# Mutations in a minibinder against a PhiE125 gp8 family phage protein

The site on this PhiE125 gp8 family phage protein from Stappiaceae posed a mixed chemical problem. An exposed strand offered backbone hydrogen bonds, while hydrophobic side chains lay close to acidic and basic ones, which are costly to bury without a partner. Nothing was measured here: all structures and outcomes were computed.

Target sequence: MLRPKRILAPTETPVTVEDAKCHLRVSSSEEDALIAGLIDTAVDSFDGRAGILGRCLVWQTWKAWYHGFPCGRSVRLPFPDVDAASVVVRYLDTTATEQTFPANGFNVFEDTSGAYLLRHLEGLWPATCDRPDAVSVEFQAGFGSAAEVPGPLKSAILLLVGHLYENREAVTQGARAGEMPLGAMHLAGPYRVRRL

Starting binder, 81 residues: SGIYVRYFSPAGGVLDLSPYVEELQKEVDKFKNEKDFKKWLKKILKRIEKDIKKDPSLSDVNMKLLAEMFMEQYEEFLANR

Backbone model:
């Protein structure tokens, strides 16, 4: 599997500027833009491919590429929490023409390692051209809206926002403000996906 | 860690297969042959059918695909003994 790319970002953050202001005990609106940026930075520490969890927080759409279909019947996706109805499988046939593999030819499963597609036995994976991007899967992943993001993850985000807020001079100078707070790691830990 | 398997229906329902796969793991050594497994599997699929009838979001569950998944899991448990 080639490096997956996000093609549709979430339309909201798991916590709002007002949530963060309440956590920070800030009543003024003068720092709203700063706090919004800190939220984005904190979310990026947990969310998607670059985050520490190996999963998506709020609904977002990703695309993954593969050199071809596997020898077996299963195609691993890079994240759990996949919206089954959103999955689109495409491939380049032997003439490098893009085709869609029918949605009724597979179903979505999840195990401890994450989500995967399972092809039906009576079907076959089609032949593809010999390219590193010959097969692609587009899918939506996440817990849902901001409301469906687990409370402990929202709390971990707010703790990290607080840490970044307290250390904003170091962040402004391009240095990361130390390690992620231990409390944020403890709250986030149960949600980390086990890697193969 | 324990067994965890879920099936995601296109209608939006989630079917937790973990308890059935755990049951298979406990029973695999008791089957004399594949015929015994298939007899057991028929009973499991009937139980699953009853559960999915109660939930409209599971109305489009592919029972043939579930049977195929259980067959593959049975073969995997045999190979890893």
């Amino acid at each position: 599997m080639l490096r997956p790319k996000r093609i549709l970002a979430p339309t909201e953050t798991p916590v709002t500027v007002e949530d963060a202001k309440c956590h920070l005990r800030v009543s003024s609106s003068e720092e709203d833009a700063l706090i919004a940026g800190l939220i984005d930075t904190a979310v990026d520490s947990f969310d998607g491919r670059a985050g520490i969890l190996g999963r998506c927080l709020v609904w977002q759409t990703w695309k993954a590429w593969y050199h071809g279909f596997p020898c077996g019947r299963s195609v691993r996706l890079p994240f759990p929490d996949v919206d089954a109805a959103s999955v689109v499988v495409r491939y380049l046939d032997t003439t490098a023409t893009e085709q869609t593999f029918p949605a009724n030819g597979f179903n979505v499963f999840e195990d401890t390692s994450g989500a995967y597609l399972l092809r039906h036995l009576e079907g076959l994976w089609p032949a593809t051209c010999d390219r590193p991007d010959a097969v692609s899967v587009e899918f939506q992943a996440g817990f849902g809206s901001a409301a469906e993001v687990p409370g402990p993850l929202k709390s971990a985000i707010l703790l990290l926002v607080g840490h970044l807020y307290e250390n904003r001079e170091a962040v402004t100078q391009g240095a990361r403000a130390g390690e992620m707070p231990l409390g944020a790691m403890h709250l986030a830990g149960p949600y980390r996906v086990r890697r193969l | 860690s324990g067994i965890y398997v879920r099936y995601f229906s296109p209608a939006g329902g989630v079917l937790d297969l973990s308890p059935y796969v755990e049951e298979l793991q406990k029973e695999v050594d008791k089957f004399k042959n594949e015929k015994d497994f298939k007899k057991w599997l028929k009973k499991i699929l009937k139980r699953i059918e009853k559960d999915i009838k109660k939930d409209p979001s599971l109305s489009d569950v592919n029972m043939k695909l579930l049977a195929e998944m259980f067959m593959e899991q049975y073969e995997e448990f045999l190979a890893n003994r």

Each mutant was made from the working design, the best binder up to that point, and compared with it. All mutations were in the binder.

## R6L

With R6L, the complex was predicted to form far less readily. Binder R6, in strand 1, had paired with target E110 through both a backbone hydrogen bond and a salt bridge. The mutant could not be placed reliably on the target. Leucine has no charge, so losing the salt bridge was a plausible cause.

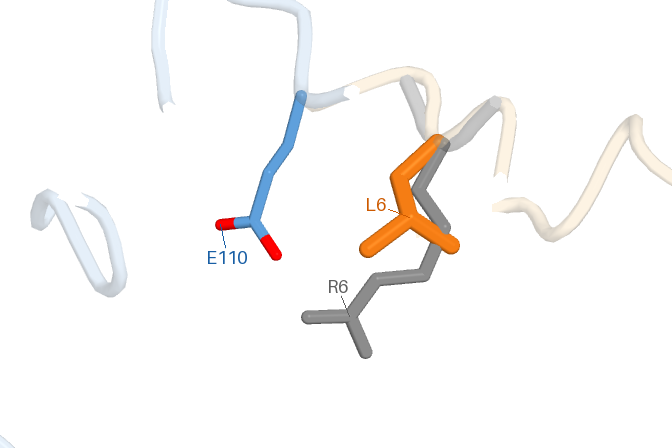
R6L laid onto the earlier design's pose, with the old side chain gray, the new one orange and target E110 blue. In every panel, a dashed line is a polar contact in that particular model; a bond that most other predictions lack is treated as absent in the text.

## P10K

P10K was a predicted improvement and entered the working design. The loop proline had only grazed target A85 and N107. Lysine packed against target A84 and hydrogen-bonded to the backbone of A103 and F106, suggesting that a longer side chain reached surface that proline could not.

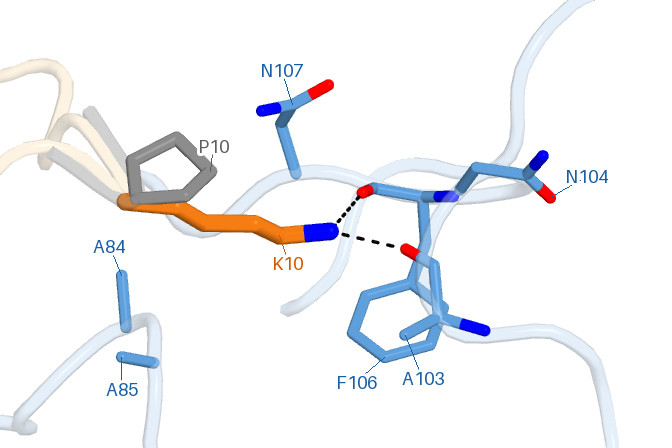
P10K with target A84, A85, A103 and F106.

## L17F

Mutant L17F showed greatly diminished binding in the model. Both side chains rested against target F109 from helix 1, but packing was lost elsewhere: binder L65 with target L118, binder L66 with F109, and binder E68 with R73. The larger ring may have displaced helix 3.

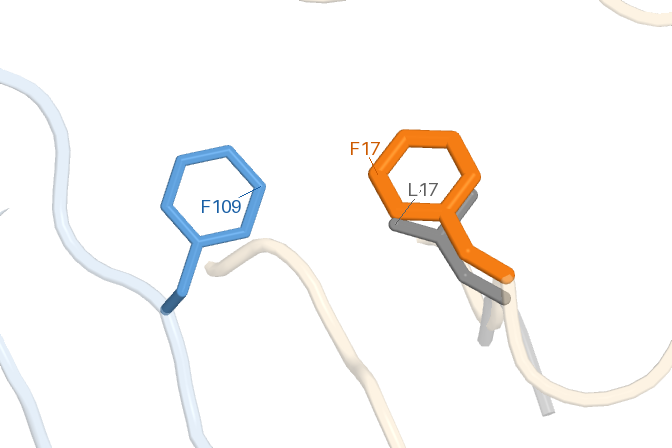
L17F beside target F109.

## N62M

For predicted binding, N62M was strongly detrimental. In the working design this loop asparagine lay only lightly against target N107 and H120, yet the mutant had no dependable bound position. Such faint contacts did not explain the size of the loss.

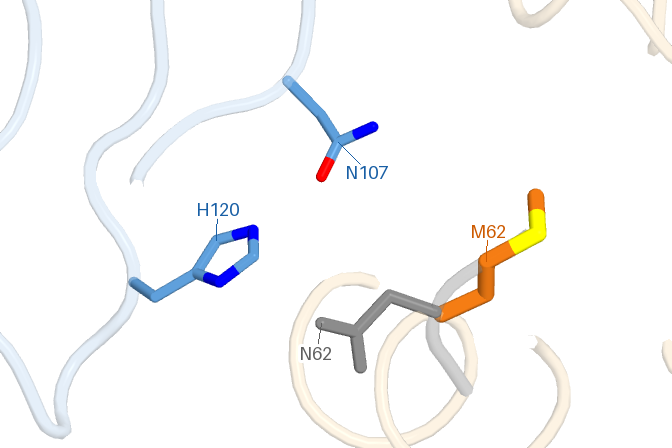
N62M laid onto the earlier design's pose, with target N107 and H120.

## K10Y

With K10Y, the binder was expected to bind far less tightly. Lysine had contacted target A84 and the backbone of A103 and F106, whereas the tyrosine mutant yielded no trustworthy complex. A broad, rigid ring may have been too bulky for this spot.

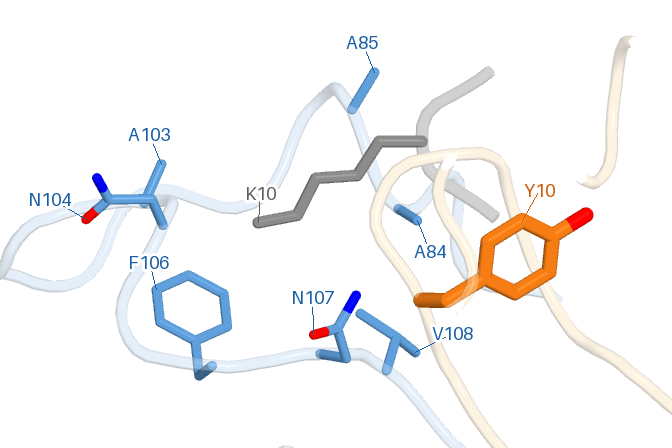
K10Y laid onto the earlier design's pose, with target A84, A85, A103 and F106.

## F8K

F8K enhanced computed binding and was carried forward. Lysine kept the backbone hydrogen bond and packing between strand 1 and target V108, and replaced phenylalanine's packing against target E110 with a salt bridge. Binder K10 also gained contact with target A85. Lysine probably suited this position because it offered a hydrocarbon stem to the valine and a positive tip to the glutamate.

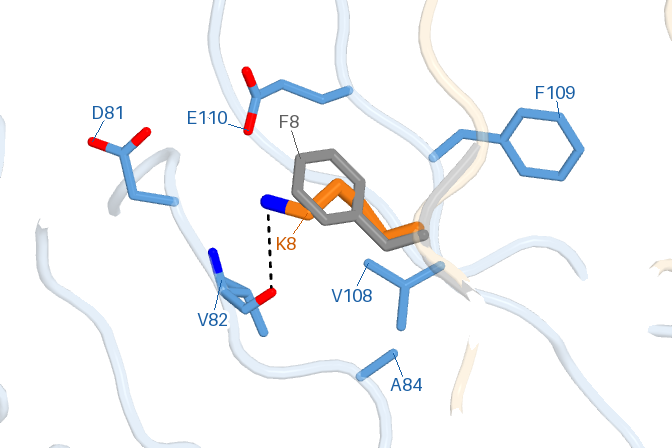
F8K with target V108, F109 and E110.

## K8G

After K8G, the complex was predicted to form much less readily. Glycine retained the backbone hydrogen bond to target V108 but lost the packing there and the salt bridge to E110. Backbone pairing alone appeared insufficient, and glycine may also have loosened the strand.

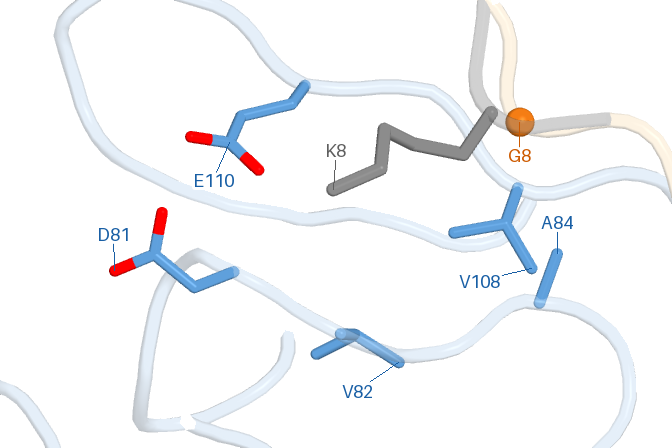
K8G with target V108 and E110.

## D60N

D60N was a large predicted setback. The loop aspartate had just brushed target N107, and asparagine made no lasting target contact. The interface offered little explanation, though the charge may have helped shape the binder's own loop.

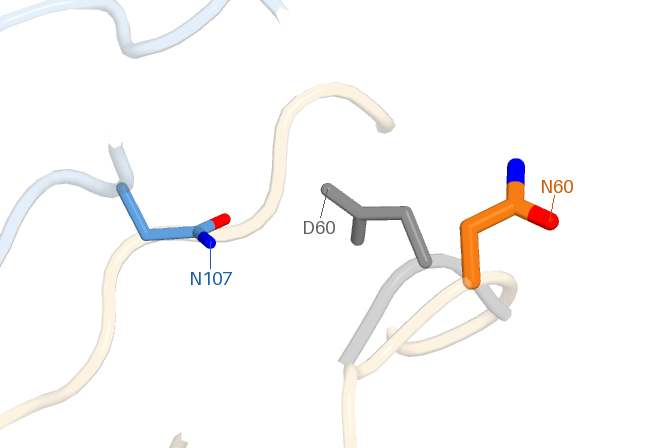
D60N near target N107.

## L17P/E72F

In mutant L17P/E72F, modelled binding was sharply diminished. Binder L17 had packed against target F109, and E72 in helix 3 had formed a salt bridge with target R73. Neither replacement held a target contact, and binder L66 also lost its packing with F109. A proline-distorted helix or the missing charge pair could have been responsible, but their effects were not separated.

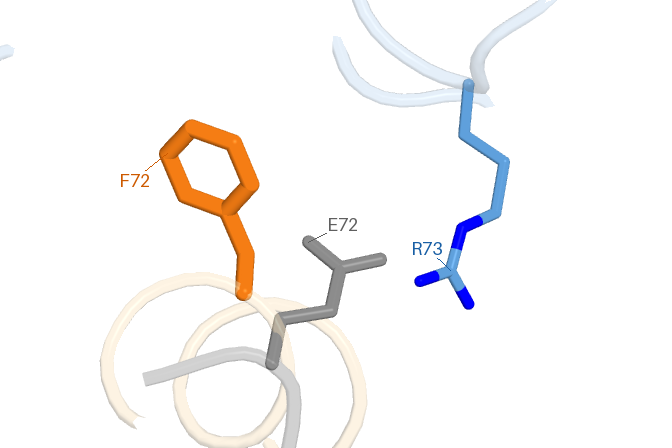
E72F beside target R73.

## L66Y

L66Y was detrimental to predicted binding. Leucine in helix 3 had leaned on target F109, while tyrosine found no steady partner. Binder L65 lost its packing with target L118 and H120, and binder K10 its bond to target F106, although binder E68 gained contacts with target H120 and L121, and binder M69 with L118. The ring seemed to have shifted how the helix sat.

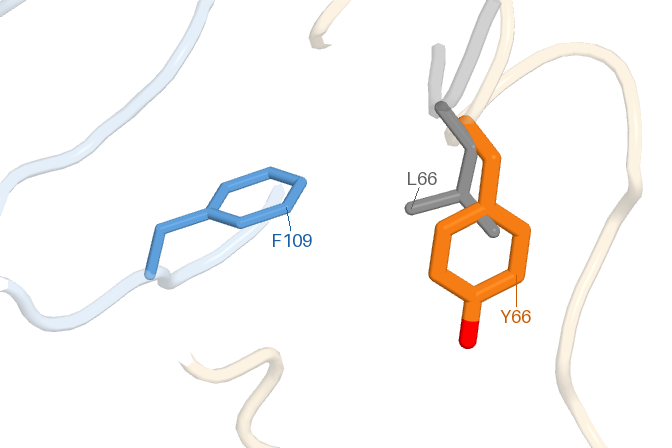
L66Y beside target F109.

## S9A/L65G

With S9A/L65G, the binder was expected to bind more tightly, and both mutations were kept. Position 9 in strand 1 only skimmed target A84, before and after. Glycine gave up the leucine's packing against target N107, F109, L118 and H120, and binder K10 lost its bond to target F106. In exchange, binder E68 packed against target H120 and hydrogen-bonded to the L121 backbone, while binder R6 gained a salt bridge to target D81. Removing bulk may have let helix 3 settle differently, but neither mutation was tested alone.

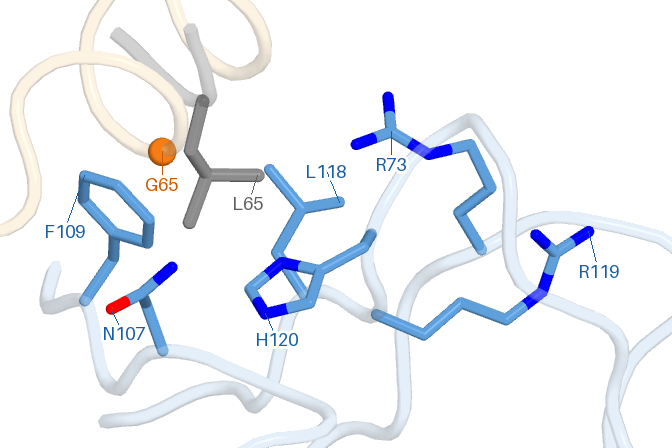
L65G with target N107, F109, L118 and H120.

## K64N

K64N left computed binding essentially unaffected and was not kept. The salt bridge from helix 3 to target E122 disappeared with nothing in its place. That pair apparently contributed little, as is common where water competes for the charges.

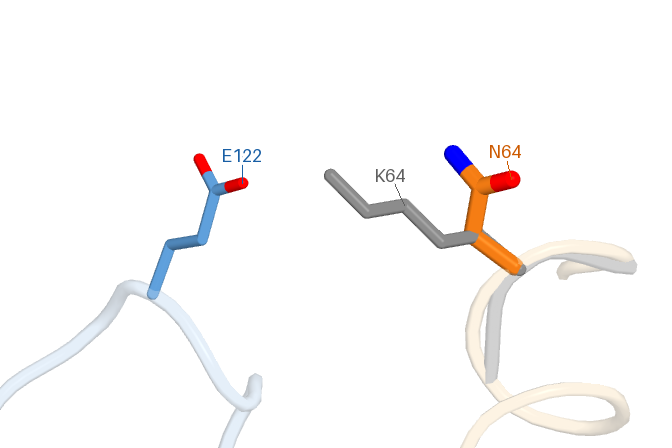
K64N near target E122.

## M69I

When the binder carried M69I, the complex was predicted to form less readily. Isoleucine in helix 3 still met target F109, but binder L66 no longer did, and binder R6 lost its salt bridge to target D81. Flexible methionine may have fitted against the ring better than a residue branched close to the backbone.

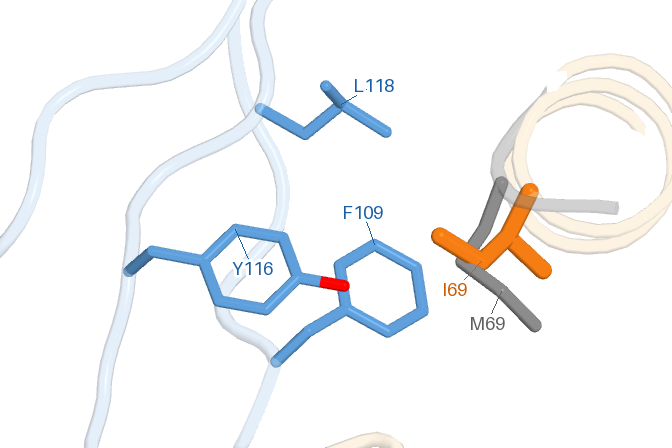
M69I with target F109, Y116 and L118.

## K10I

K10I was a neutral change in the prediction, and lysine stayed. Isoleucine preserved the packing against target A84 and A85 but lost the hydrogen bond to the A103 backbone. Together with proline and tyrosine, this suggested that the position favored an aliphatic side chain able to reach the alanines, with charge optional.

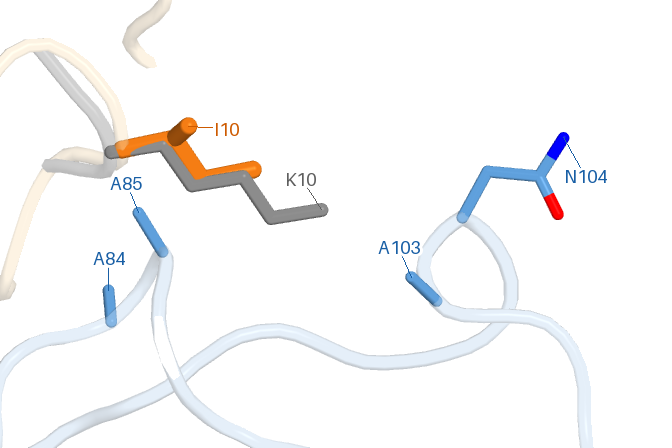
K10I with target A84, A85, A103 and N104.

## G2D

Mutant G2D had its modelled binding preserved and was not adopted. Both residues, in the loop at the binder's N terminus, made only glancing contact with target T112, consistent with a peripheral position.

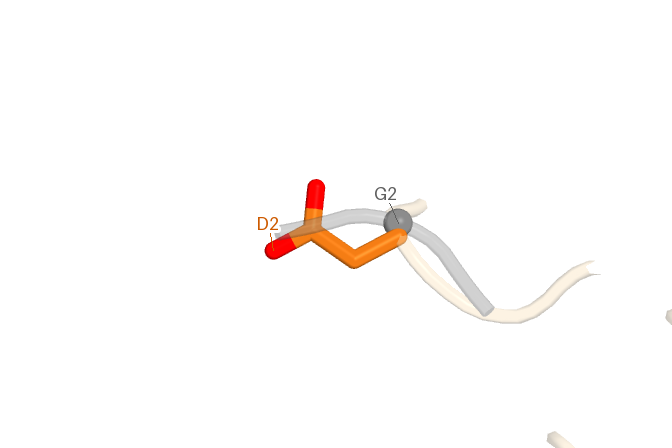
G2D, with no target residue close enough to be drawn.

## L66I/E68A

For predicted binding, L66I/E68A was beneficial, and the pair joined the working design. Isoleucine kept only a faint contact with target F109. Alanine gave up the glutamate's salt bridge to target R73, its packing with H120 and its bond to the L121 backbone, and sat against L118 and L121.

Along helix 3, binder K64 gained packing with target H120, binder M71 reached target L121, and binder E75 paired with target R73. Binder Y4 lost its packing with target E110, and binder R6 its bridge to D81. A small nonpolar residue may have suited the target's leucines, although the gain could not be assigned to either mutation.

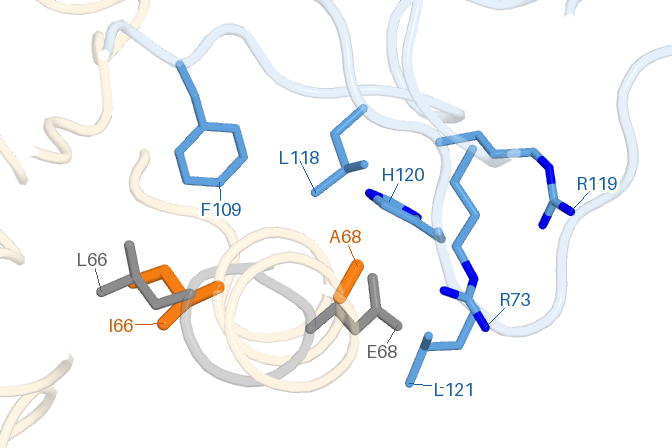
L66I/E68A with target R73, F109, L118, H120 and L121.

## L17M/E75L

With L17M/E75L, the binder was expected to bind about as tightly, and the working design stood. Methionine lost the packing against target F109, and leucine lost the salt bridge to target R73. Neither contact seemed essential, unless the mutations offset each other.

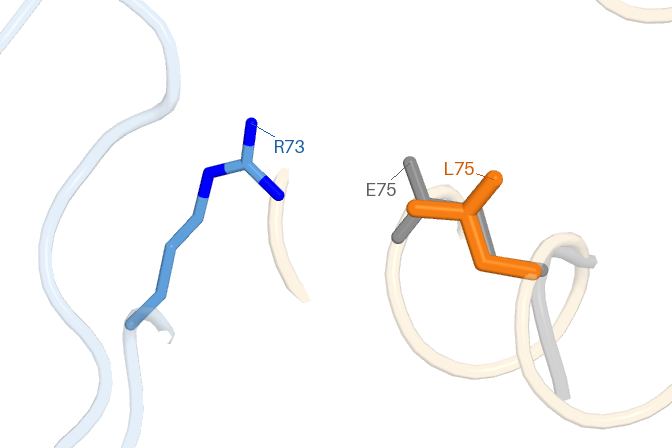
E75L near target R73.

## Final design: F8K/S9A/P10K/L65G/L66I/E68A

The best design overall was the one reached with L66I/E68A. It was predicted to bind far better than the starting binder, and its interface was modelled with confidence.

Final sequence: SGIYVRYKAKAGGVLDLSPYVEELQKEVDKFKNEKDFKKWLKKILKRIEKDIKKDPSLSDVNMKGIAAMFMEQYEEFLANR

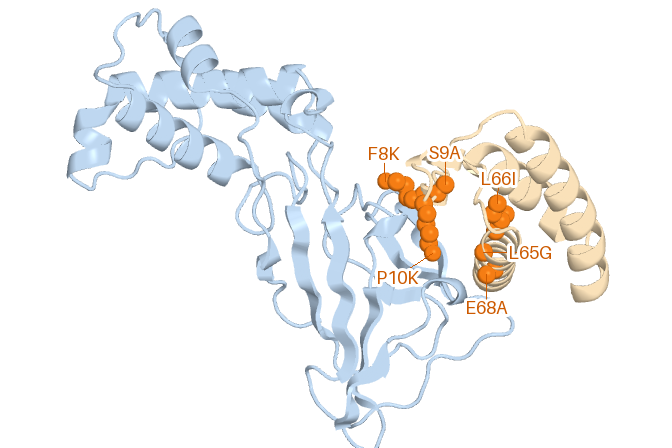
The whole final complex, with the target pale blue, the binder pale orange and side chains that differ from the start as orange spheres.

## What the predictions favored

The predictions favored a binder strand paired with target V108 and E110, carrying long, positive side chains at positions 6 and 8 to meet E110. Binder Y4 hydrogen-bonded to target E110, and binder Y7 engaged target N107 and F109, though neither tyrosine was varied. At position 10, either lysine or isoleucine covered target A84 and A85.

Helix 3 supplied most of the remaining interface, with M69 against target F109, A68 and M71 against target L121, and E72 paired with target R73. Small residues at binder positions 65 and 68 were favored, each alongside a second mutation. The salt bridges from binder K64 and E75 appeared dispensable.

The predictions disfavored aromatic rings at binder positions 10, 17 and 66, leucine at 6, glycine at 8, isoleucine at 69, and the L17P/E72F pair. They also favored retaining binder D60 and N62, despite how little those loop residues touched the target.